Side-chain swaps in a minibinder against an AlkZ-related protein

The target is an AlkZ-related protein from Paenibacillus.

Target sequence: MQNNRRAELLTLEFQRYGLLLLNENPTLPSVIGVGGDWNSLMSLIESRTVFYSKIYKNKVTYLSRELYFHLKPFRQRKLFTESERKIYDFLNEVGEAEKDEIESVLLLSKDSYNYSMDALFKSLNVTAIRRGRTINQHWSTLIWGTSDRWEENLTEENKDYSIEESTRFIYEKLKGNFSERQIKQFMYK

Starting binder, 66 residues: SSKFEEIAKELEKIADDLEMHGVNDQQMYDVLLEFVKEQVKDPNSPLHQANVEVILELIKERFYDQ

Structure prediction before any mutation:
Amino acid sequence: MQNNRRAELLTLEFQRYGLLLLNENPTLPSVIGVGGDWNSLMSLIESRTVFYSKIYKNKVTYLSRELYFHLKPFRQRKLFTESERKIYDFLNEVGEAEKDEIESVLLLSKDSYNYSMDALFKSLNVTAIRRGRTINQHWSTLIWGTSDRWEENLTEENKDYSIEESTRFIYEKLKGNFSERQIKQFMYK
Amino acid sequence: SSKFEEIAKELEKIADDLEMHGVNDQQMYDVLLEFVKEQVKDPNSPLHQANVEVILELIKERFYDQ
């Protein structure tokens, strides 16, 4: 119950900024910096309010649902390397999985797993579905799945945004923290 | 081969999971230290009554070893 208020406040910060890093840093707002914590962030992932990515410089970058949907048509890929395709197809088959399951079933080394997952996180094709195993009262592991799995139960309007509408939204949301050149990189890089 | 190796594997697994969250070095260290402290207190752990300072040094080496 106490974490419900923290999640509500964190929701407003995601609406305001569009994206947050986890920790305080010199350039961008952060979950910790605005008074959130891991458990409140996990609640927002599980309610599909927040989308896990690595879109900003291969750093873990949490996106609001609305920003994710506007970035989606610019970022998502259909062509993958062999390892990326194996991961993507496996997640589609099983629905969701933790790191150990993905590595062991697909026989991936730590480096191959990390490299391929980073690429799928940057392209918004794979994301965090929910918290996994509890580590302690402050932290947990994550359960991975495709973006289609993350979207699966959303009962939102079936409104397709034009490229022009999405471009305007992305620029207006991010212009306070990013240059126009940087914003273009989120869409076209 | 040893019970200590199983603990080291668990520490590495925890560290690997946390790296995917975007934690900083202090958050990582605090989680690993908490795990070690719980092991030292557990009479069934191979680390029971072990020297926490020695274990912290091994964790610190894991952090700062490039």

Every structure and outcome described here is computed, and none has been measured in an experiment.

The first round makes the swap p.Gln49Lys, and its predicted effect on binding is essentially null. Position 49 lies in the binder's third helix, where neither glutamine nor lysine keeps a steady contact with the target. The added charge has no evident partner there, and the starting design remains the incumbent.

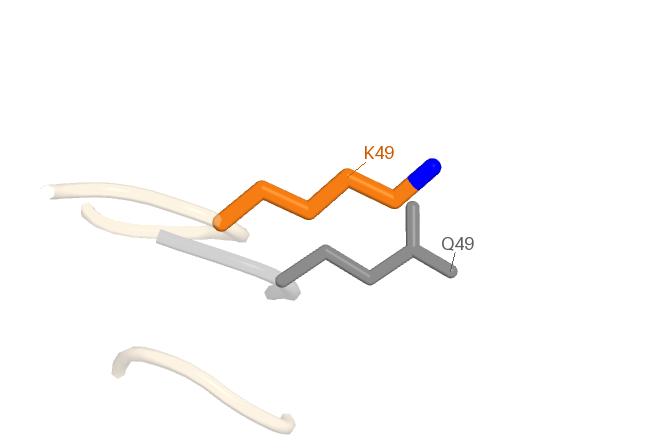
Close-up of p.Gln49Lys, with the old side chain gray and the new one orange; target residues, blue in these views, are too distant to be drawn here. Each close-up shows one of several predicted models, with close polar atoms joined by dashes; the text follows the consensus of the predictions, so the two can differ.

Setting p.Gly22Phe against the incumbent gives the incumbent a large advantage in predicted binding. Gly22 sits in the loop after the binder's first helix and makes a backbone hydrogen bond to target Asn23. The variant cannot be placed reliably on the target. Glycine takes little room and adopts backbone angles that other residues resist, and either property may matter in this turn.

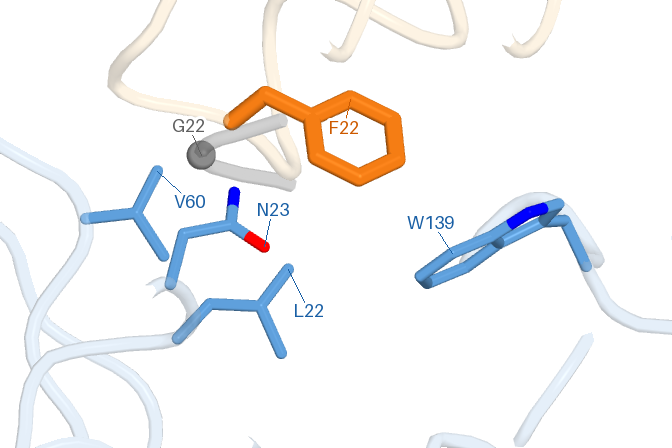
Close-up of p.Gly22Phe with target Leu22, Asn23, Val60 and Trp139.

In simulations of the complex, the p.Leu18Ala/p.Glu34Gln variant binds far less favorably than the incumbent. Leu18, in the first helix, rests against target Ile135 and Trp139, while Glu34, in the second, lies against target Asn136 and hydrogen-bonds to it. The variant has no dependable binding geometry. Lost hydrophobic contact is a plausible cause, but this round alone cannot separate the two swaps.

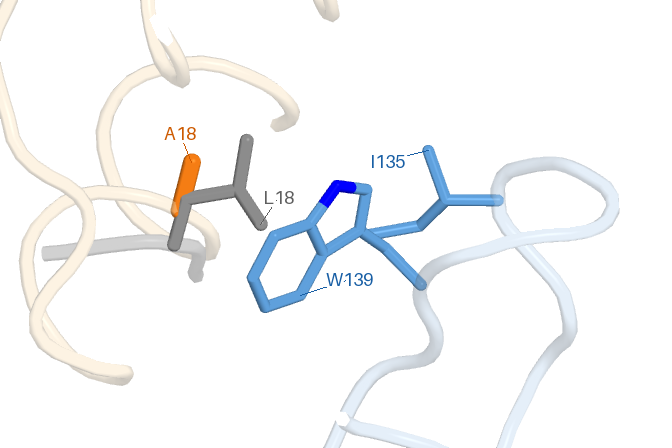
Close-up of p.Leu18Ala, laid onto the earlier design's pose, with target Ile135 and Trp139.

Following p.Glu34Gln alone, the binder is expected to hold the target about as tightly as the incumbent does. The amide preserves the contact and hydrogen bond with target Asn136 and also bonds to target Gln137. These neutral partners apparently do not require a charge. The swap is not kept, but its harmlessness points to p.Leu18Ala as the main liability in the previous round.

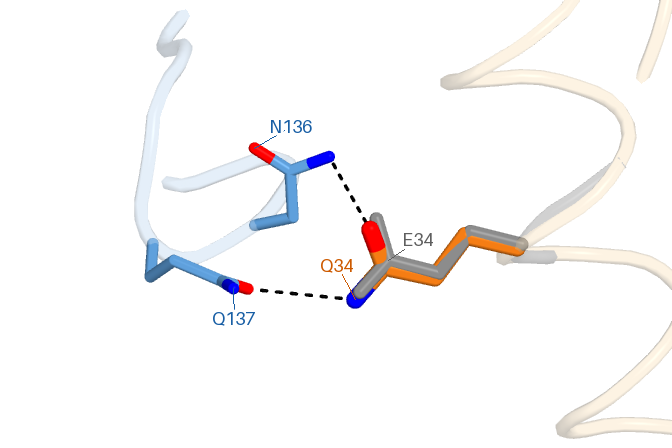
Close-up of p.Glu34Gln with target Asn136 and Gln137.

In the presence of p.Leu18Trp, predicted binding appears greatly diminished. Where leucine fits against target Ile135 and Trp139, the bulky indole leaves the complex without a well-defined arrangement. Taken with the alanine variant, this suggests that the site needs a hydrophobic side chain of about leucine's size.

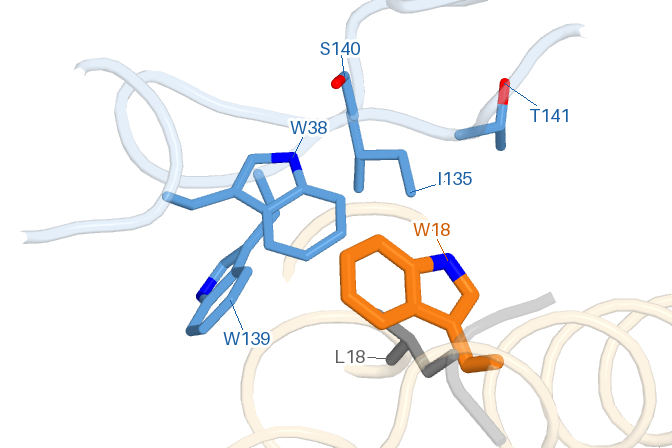
Close-up of p.Leu18Trp with target Trp38, Ile135, Trp139, Ser140 and Thr141.

The predicted effect of p.Asp17Glu/p.Val31Ala on binding is favorable, and the variant becomes the incumbent. In the first helix, Asp17 forms a salt bridge with target Arg133 and touches target Thr141, whereas Glu17 retains only the Thr141 contact. In the second helix, Val31 leans on target Trp139, whereas Ala31 merely grazes that residue and Asn136. Binder Leu18 also loses its contact with target Ile135. These losses do not explain the gain, and neither swap can be credited alone.

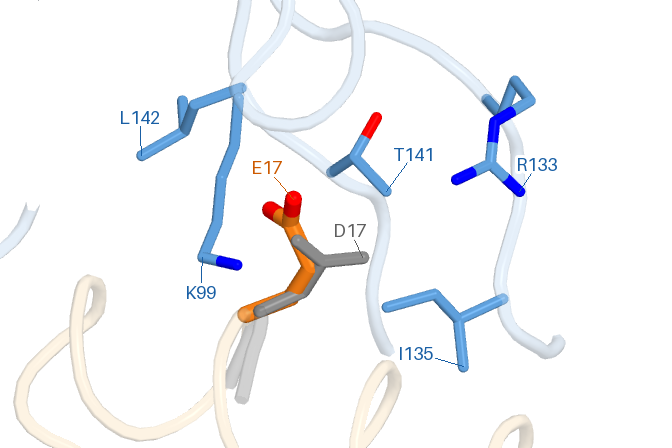
Close-up of p.Asp17Glu with target Lys99, Arg133, Ile135, Thr141 and Leu142.

Comparing p.Ala31Tyr with the new incumbent, the advantage in predicted binding goes to the incumbent. Tyrosine reaches target Ile135, replacing alanine's faint contacts with Asn136 and Trp139, while binder His21 loses touch with target Thr141. A large ring here may nudge the binder out of its preferred seat, so Ala31 stays.

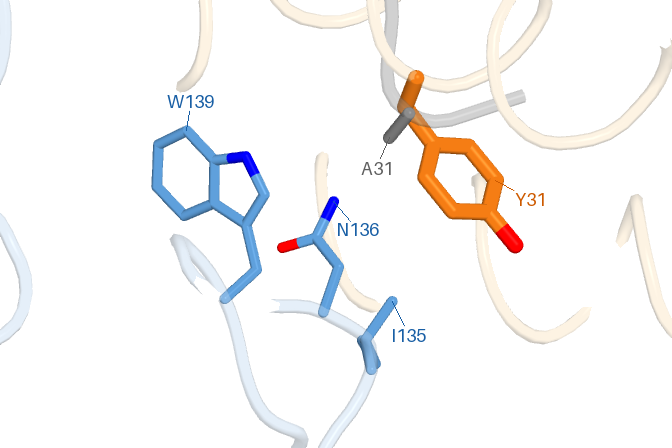
Close-up of p.Ala31Tyr with target Ile135, Asn136 and Trp139.

In simulations, the p.His21Asp/p.Glu34Asp variant binds about as favorably as the incumbent. His21, at the end of the first helix, touches target Trp38, Thr141 and Leu142, bonds to the backbone of target Ser140, and uses its own backbone to bond to target Tyr62. Asp21 keeps only the Trp38 and Tyr62 interactions. Asp34 still hydrogen-bonds to target Asn136 but no longer lies against it. Elsewhere, binder Leu18 regains target Ile135, and binder Glu17 approaches the like charge of target Asp100. The histidine ring may be dispensable, although the swaps could be offsetting each other. Neither is kept.

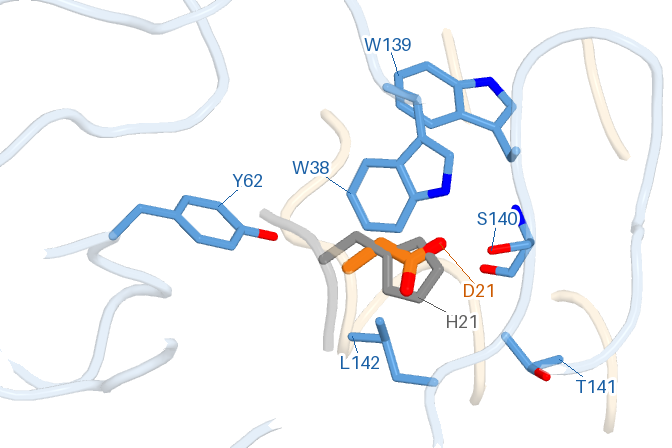
Close-up of p.His21Asp with target Trp38, Tyr62, Trp139, Ser140, Thr141 and Leu142.

Following p.Glu12Val, the binder is predicted to bind about as tightly as the incumbent. Glu12, in the first helix, forms a salt bridge with target Lys110, whereas valine makes no lasting contact. Binder His21 also loses target Thr141. The bridge seems to contribute little, perhaps because binder Asp16 pairs with the same lysine. The incumbent is unchanged.

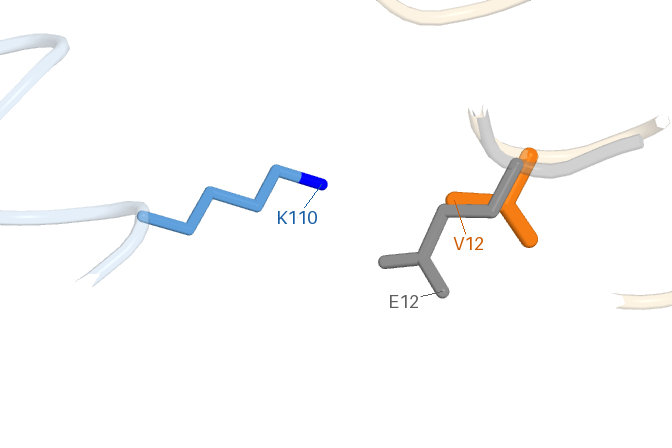
Close-up of p.Glu12Val with target Lys110.

With p.Ile14Lys/p.Asp16Glu, modelled binding appears sharply diminished. Both positions are in the first helix, where Ile14 meets target Ile135 and Asp16 pairs with target Lys110. No trustworthy placement emerges for the variant. Putting a charge into a hydrophobic contact seems more disruptive than lengthening an acid, but neither swap is tested alone.

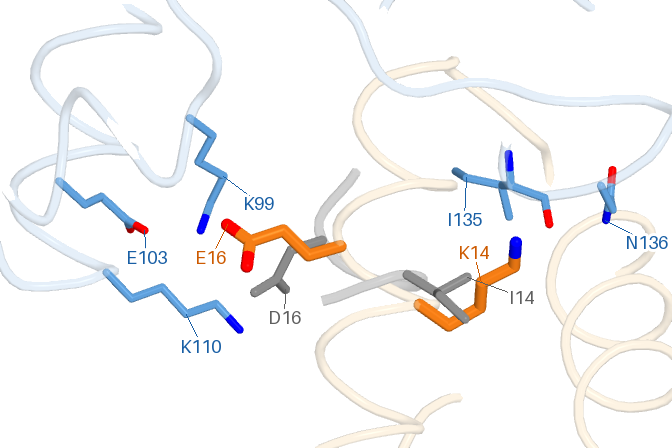
Close-up of p.Ile14Lys/p.Asp16Glu, laid onto the earlier design's pose, with target Lys99, Glu103, Lys110, Ile135 and Asn136.

The computed effect of p.His21Gln on binding is unfavorable. Glutamine preserves histidine's interactions with target Trp38, Leu142, Tyr62 and Ser140, losing only Thr141. Binder Glu17 gains contact with target Lys99, and binder Leu18 with target Ile135. So similar a set of contacts does not account for the decline, and His21 is retained.

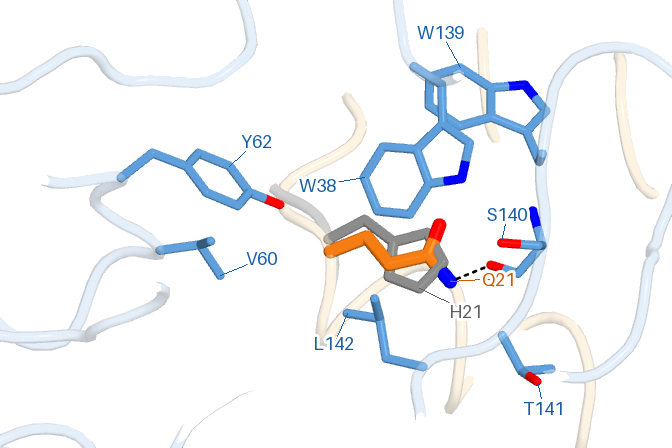
Close-up of p.His21Gln with target Trp38, Val60, Tyr62, Trp139, Ser140, Thr141 and Leu142.

Between p.Glu17Gln and the incumbent, predicted binding favors the incumbent. Both side chains lie against target Thr141, although binder His21 loses its own contact with that residue in the variant. Since glutamine is nearly the same shape as glutamate, charge is the likely difference. An acid may suit the neighborhood of target Lys99 and Arg133 even without a steady salt bridge.

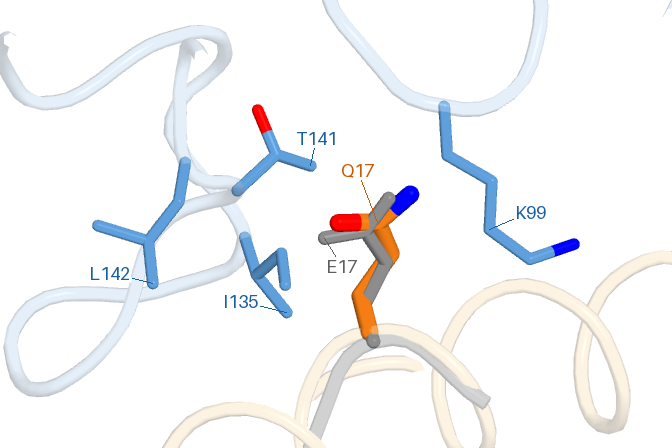
Close-up of p.Glu17Gln with target Lys99, Ile135, Thr141 and Leu142.

In simulations, the p.Asn51Leu variant binds far more favorably than the incumbent and takes its place. Neither residue at this third-helix position has a persistent contact with the target, and the only gain at the interface is the return of binder Leu18 to target Ile135. That contact also returns in variants that do not improve, so it is an insufficient explanation. Leucine favors helices more than asparagine does and may steady the binder's own fold, though this is conjecture.

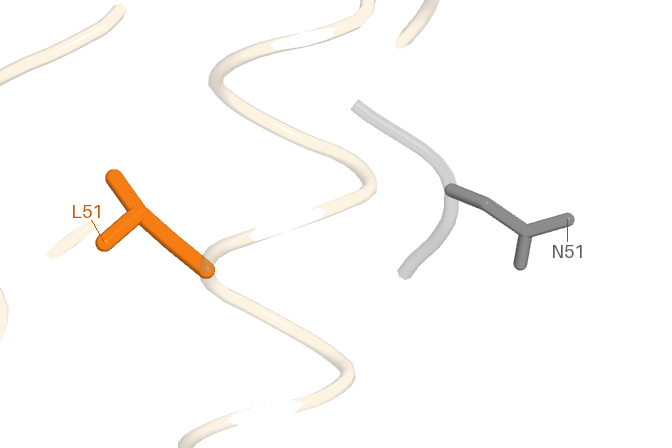
Close-up of p.Asn51Leu, with the old binder laid onto the new pose and no target residue near enough to be drawn.

Following p.Glu17Lys, the binder is expected to bind much less tightly. Glutamate's contact with target Thr141 gives way to a complex whose arrangement is uncertain. Removing the negative charge at this position is harmful and reversing it more so, a pattern consistent with repulsion from target Lys99 and Arg133. Glu17 stays.

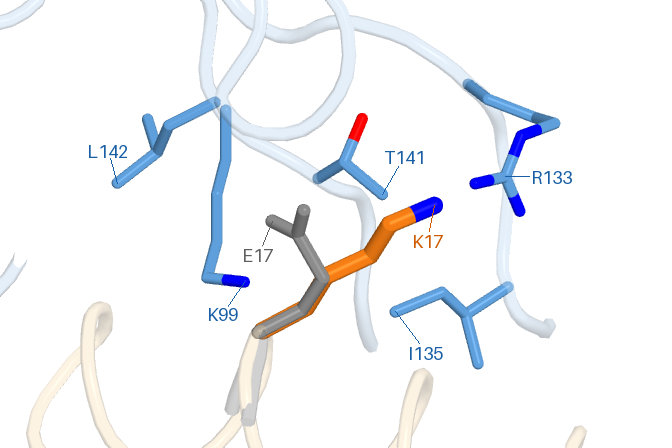
Close-up of p.Glu17Lys, laid onto the earlier design's pose, with target Lys99, Arg133, Ile135, Thr141 and Leu142.

In the presence of p.Gly22Ala, predicted binding appears severely diminished. The incumbent's glycine bonds through its backbone to target Asn23, but the variant finds no convincing position on the target. That a methyl group does damage just as a phenyl ring does suggests that the loop needs glycine's backbone freedom, or has no room for any side chain.

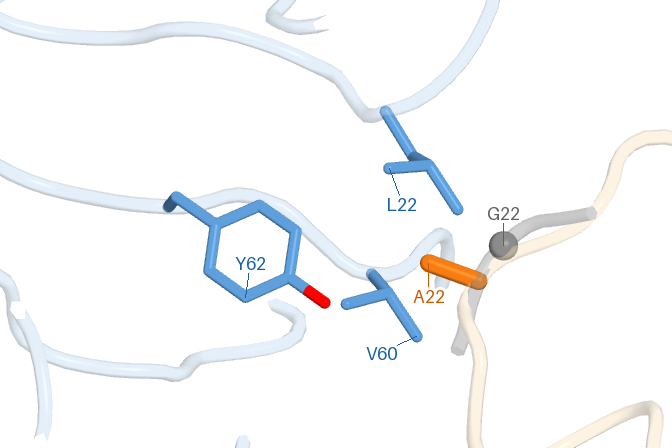
Close-up of p.Gly22Ala with target Leu22, Val60 and Tyr62.

The predicted effect of p.Met20Tyr on binding is close to null. Met20, near the end of the first helix, nestles against target Phe121 and Trp144 and makes a backbone hydrogen bond to target Tyr52. Tyrosine keeps all of this, reaches target Lys99 and Tyr113, and hydrogen-bonds to target Asn114. Meanwhile, binder Glu17 moves close to the negative charge of target Asp100, which may offset the additions. This aromatic patch accommodates either side chain, and methionine remains.

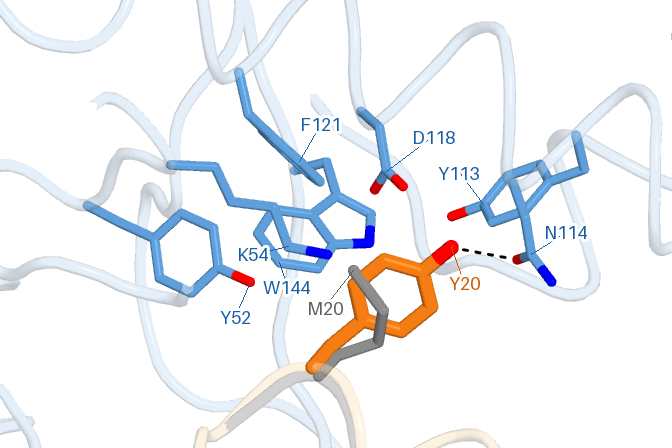
Close-up of p.Met20Tyr with target Tyr52, Lys54, Tyr113, Asn114, Asp118, Phe121 and Trp144.

Setting p.His21Ala against the incumbent gives the variant the advantage in predicted binding, and the swap is kept. Alanine retains the contact with target Trp38 and the backbone bond to target Tyr62, giving up Thr141, Leu142 and Ser140. Binder Glu10 gains a salt bridge with target Arg133, and binder Asn24 settles against target Asn23. A small, helix-favoring residue may let the binder seat itself better without burying a polar group. That reading is compatible with the decline for glutamine and, less securely, the tie for the aspartate double variant.

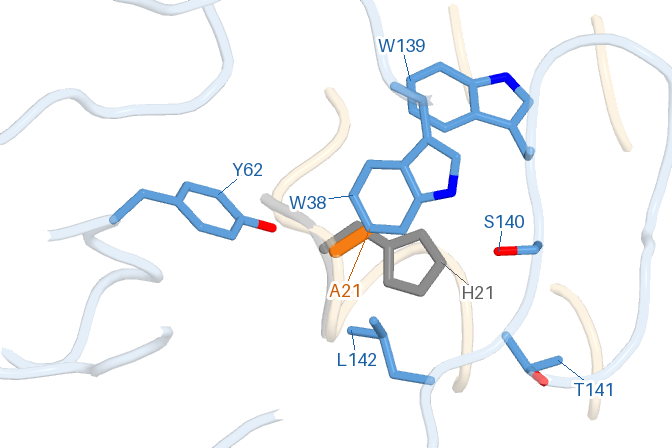
Close-up of p.His21Ala with target Trp38, Tyr62, Trp139, Ser140, Thr141 and Leu142.

The best design overall is therefore p.Asp17Glu/p.His21Ala/p.Val31Ala/p.Asn51Leu. Its interface is modelled with confidence, and it is predicted to bind far better than the starting design.

Final binder: SSKFEEIAKELEKIADELEMAGVNDQQMYDALLEFVKEQVKDPNSPLHQALVEVILELIKERFYDQ

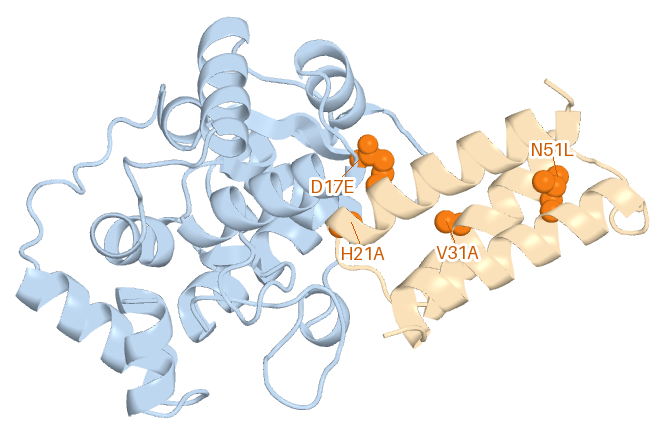
The whole final complex, with the target pale blue, the binder pale orange and the side chains that differ from the start as orange spheres.

Against this target, the predictions favor an interface carried by the binder's first helix and the loop after it. Leucine at 18 and, less certainly, isoleucine at 14 suit the hydrophobic surface of target Ile135, with Leu18 also meeting target Trp139. Binder Val23 and Gln27 touch the same tryptophan but are untested. Position 20 accepts methionine or tyrosine against target Phe121 and Trp144, position 21 does best with alanine beside target Trp38, and position 22 needs glycine beside target Asn23. Position 17 prefers an acid. Binder Glu10 pairs with target Arg133, and Glu12 and Asp16 with target Lys110, although Glu12 is replaceable. Further along, the predictions favor alanine over tyrosine at 31, allow glutamate or glutamine at 34 beside target Asn136, and strongly favor leucine over asparagine at 51, away from the interface. They argue against any side chain at 22, a much larger or smaller one at 18, glutamine at 21, loss or reversal of the charge at 17 and probably lysine at 14, and they give no reason to add contacts merely for their number.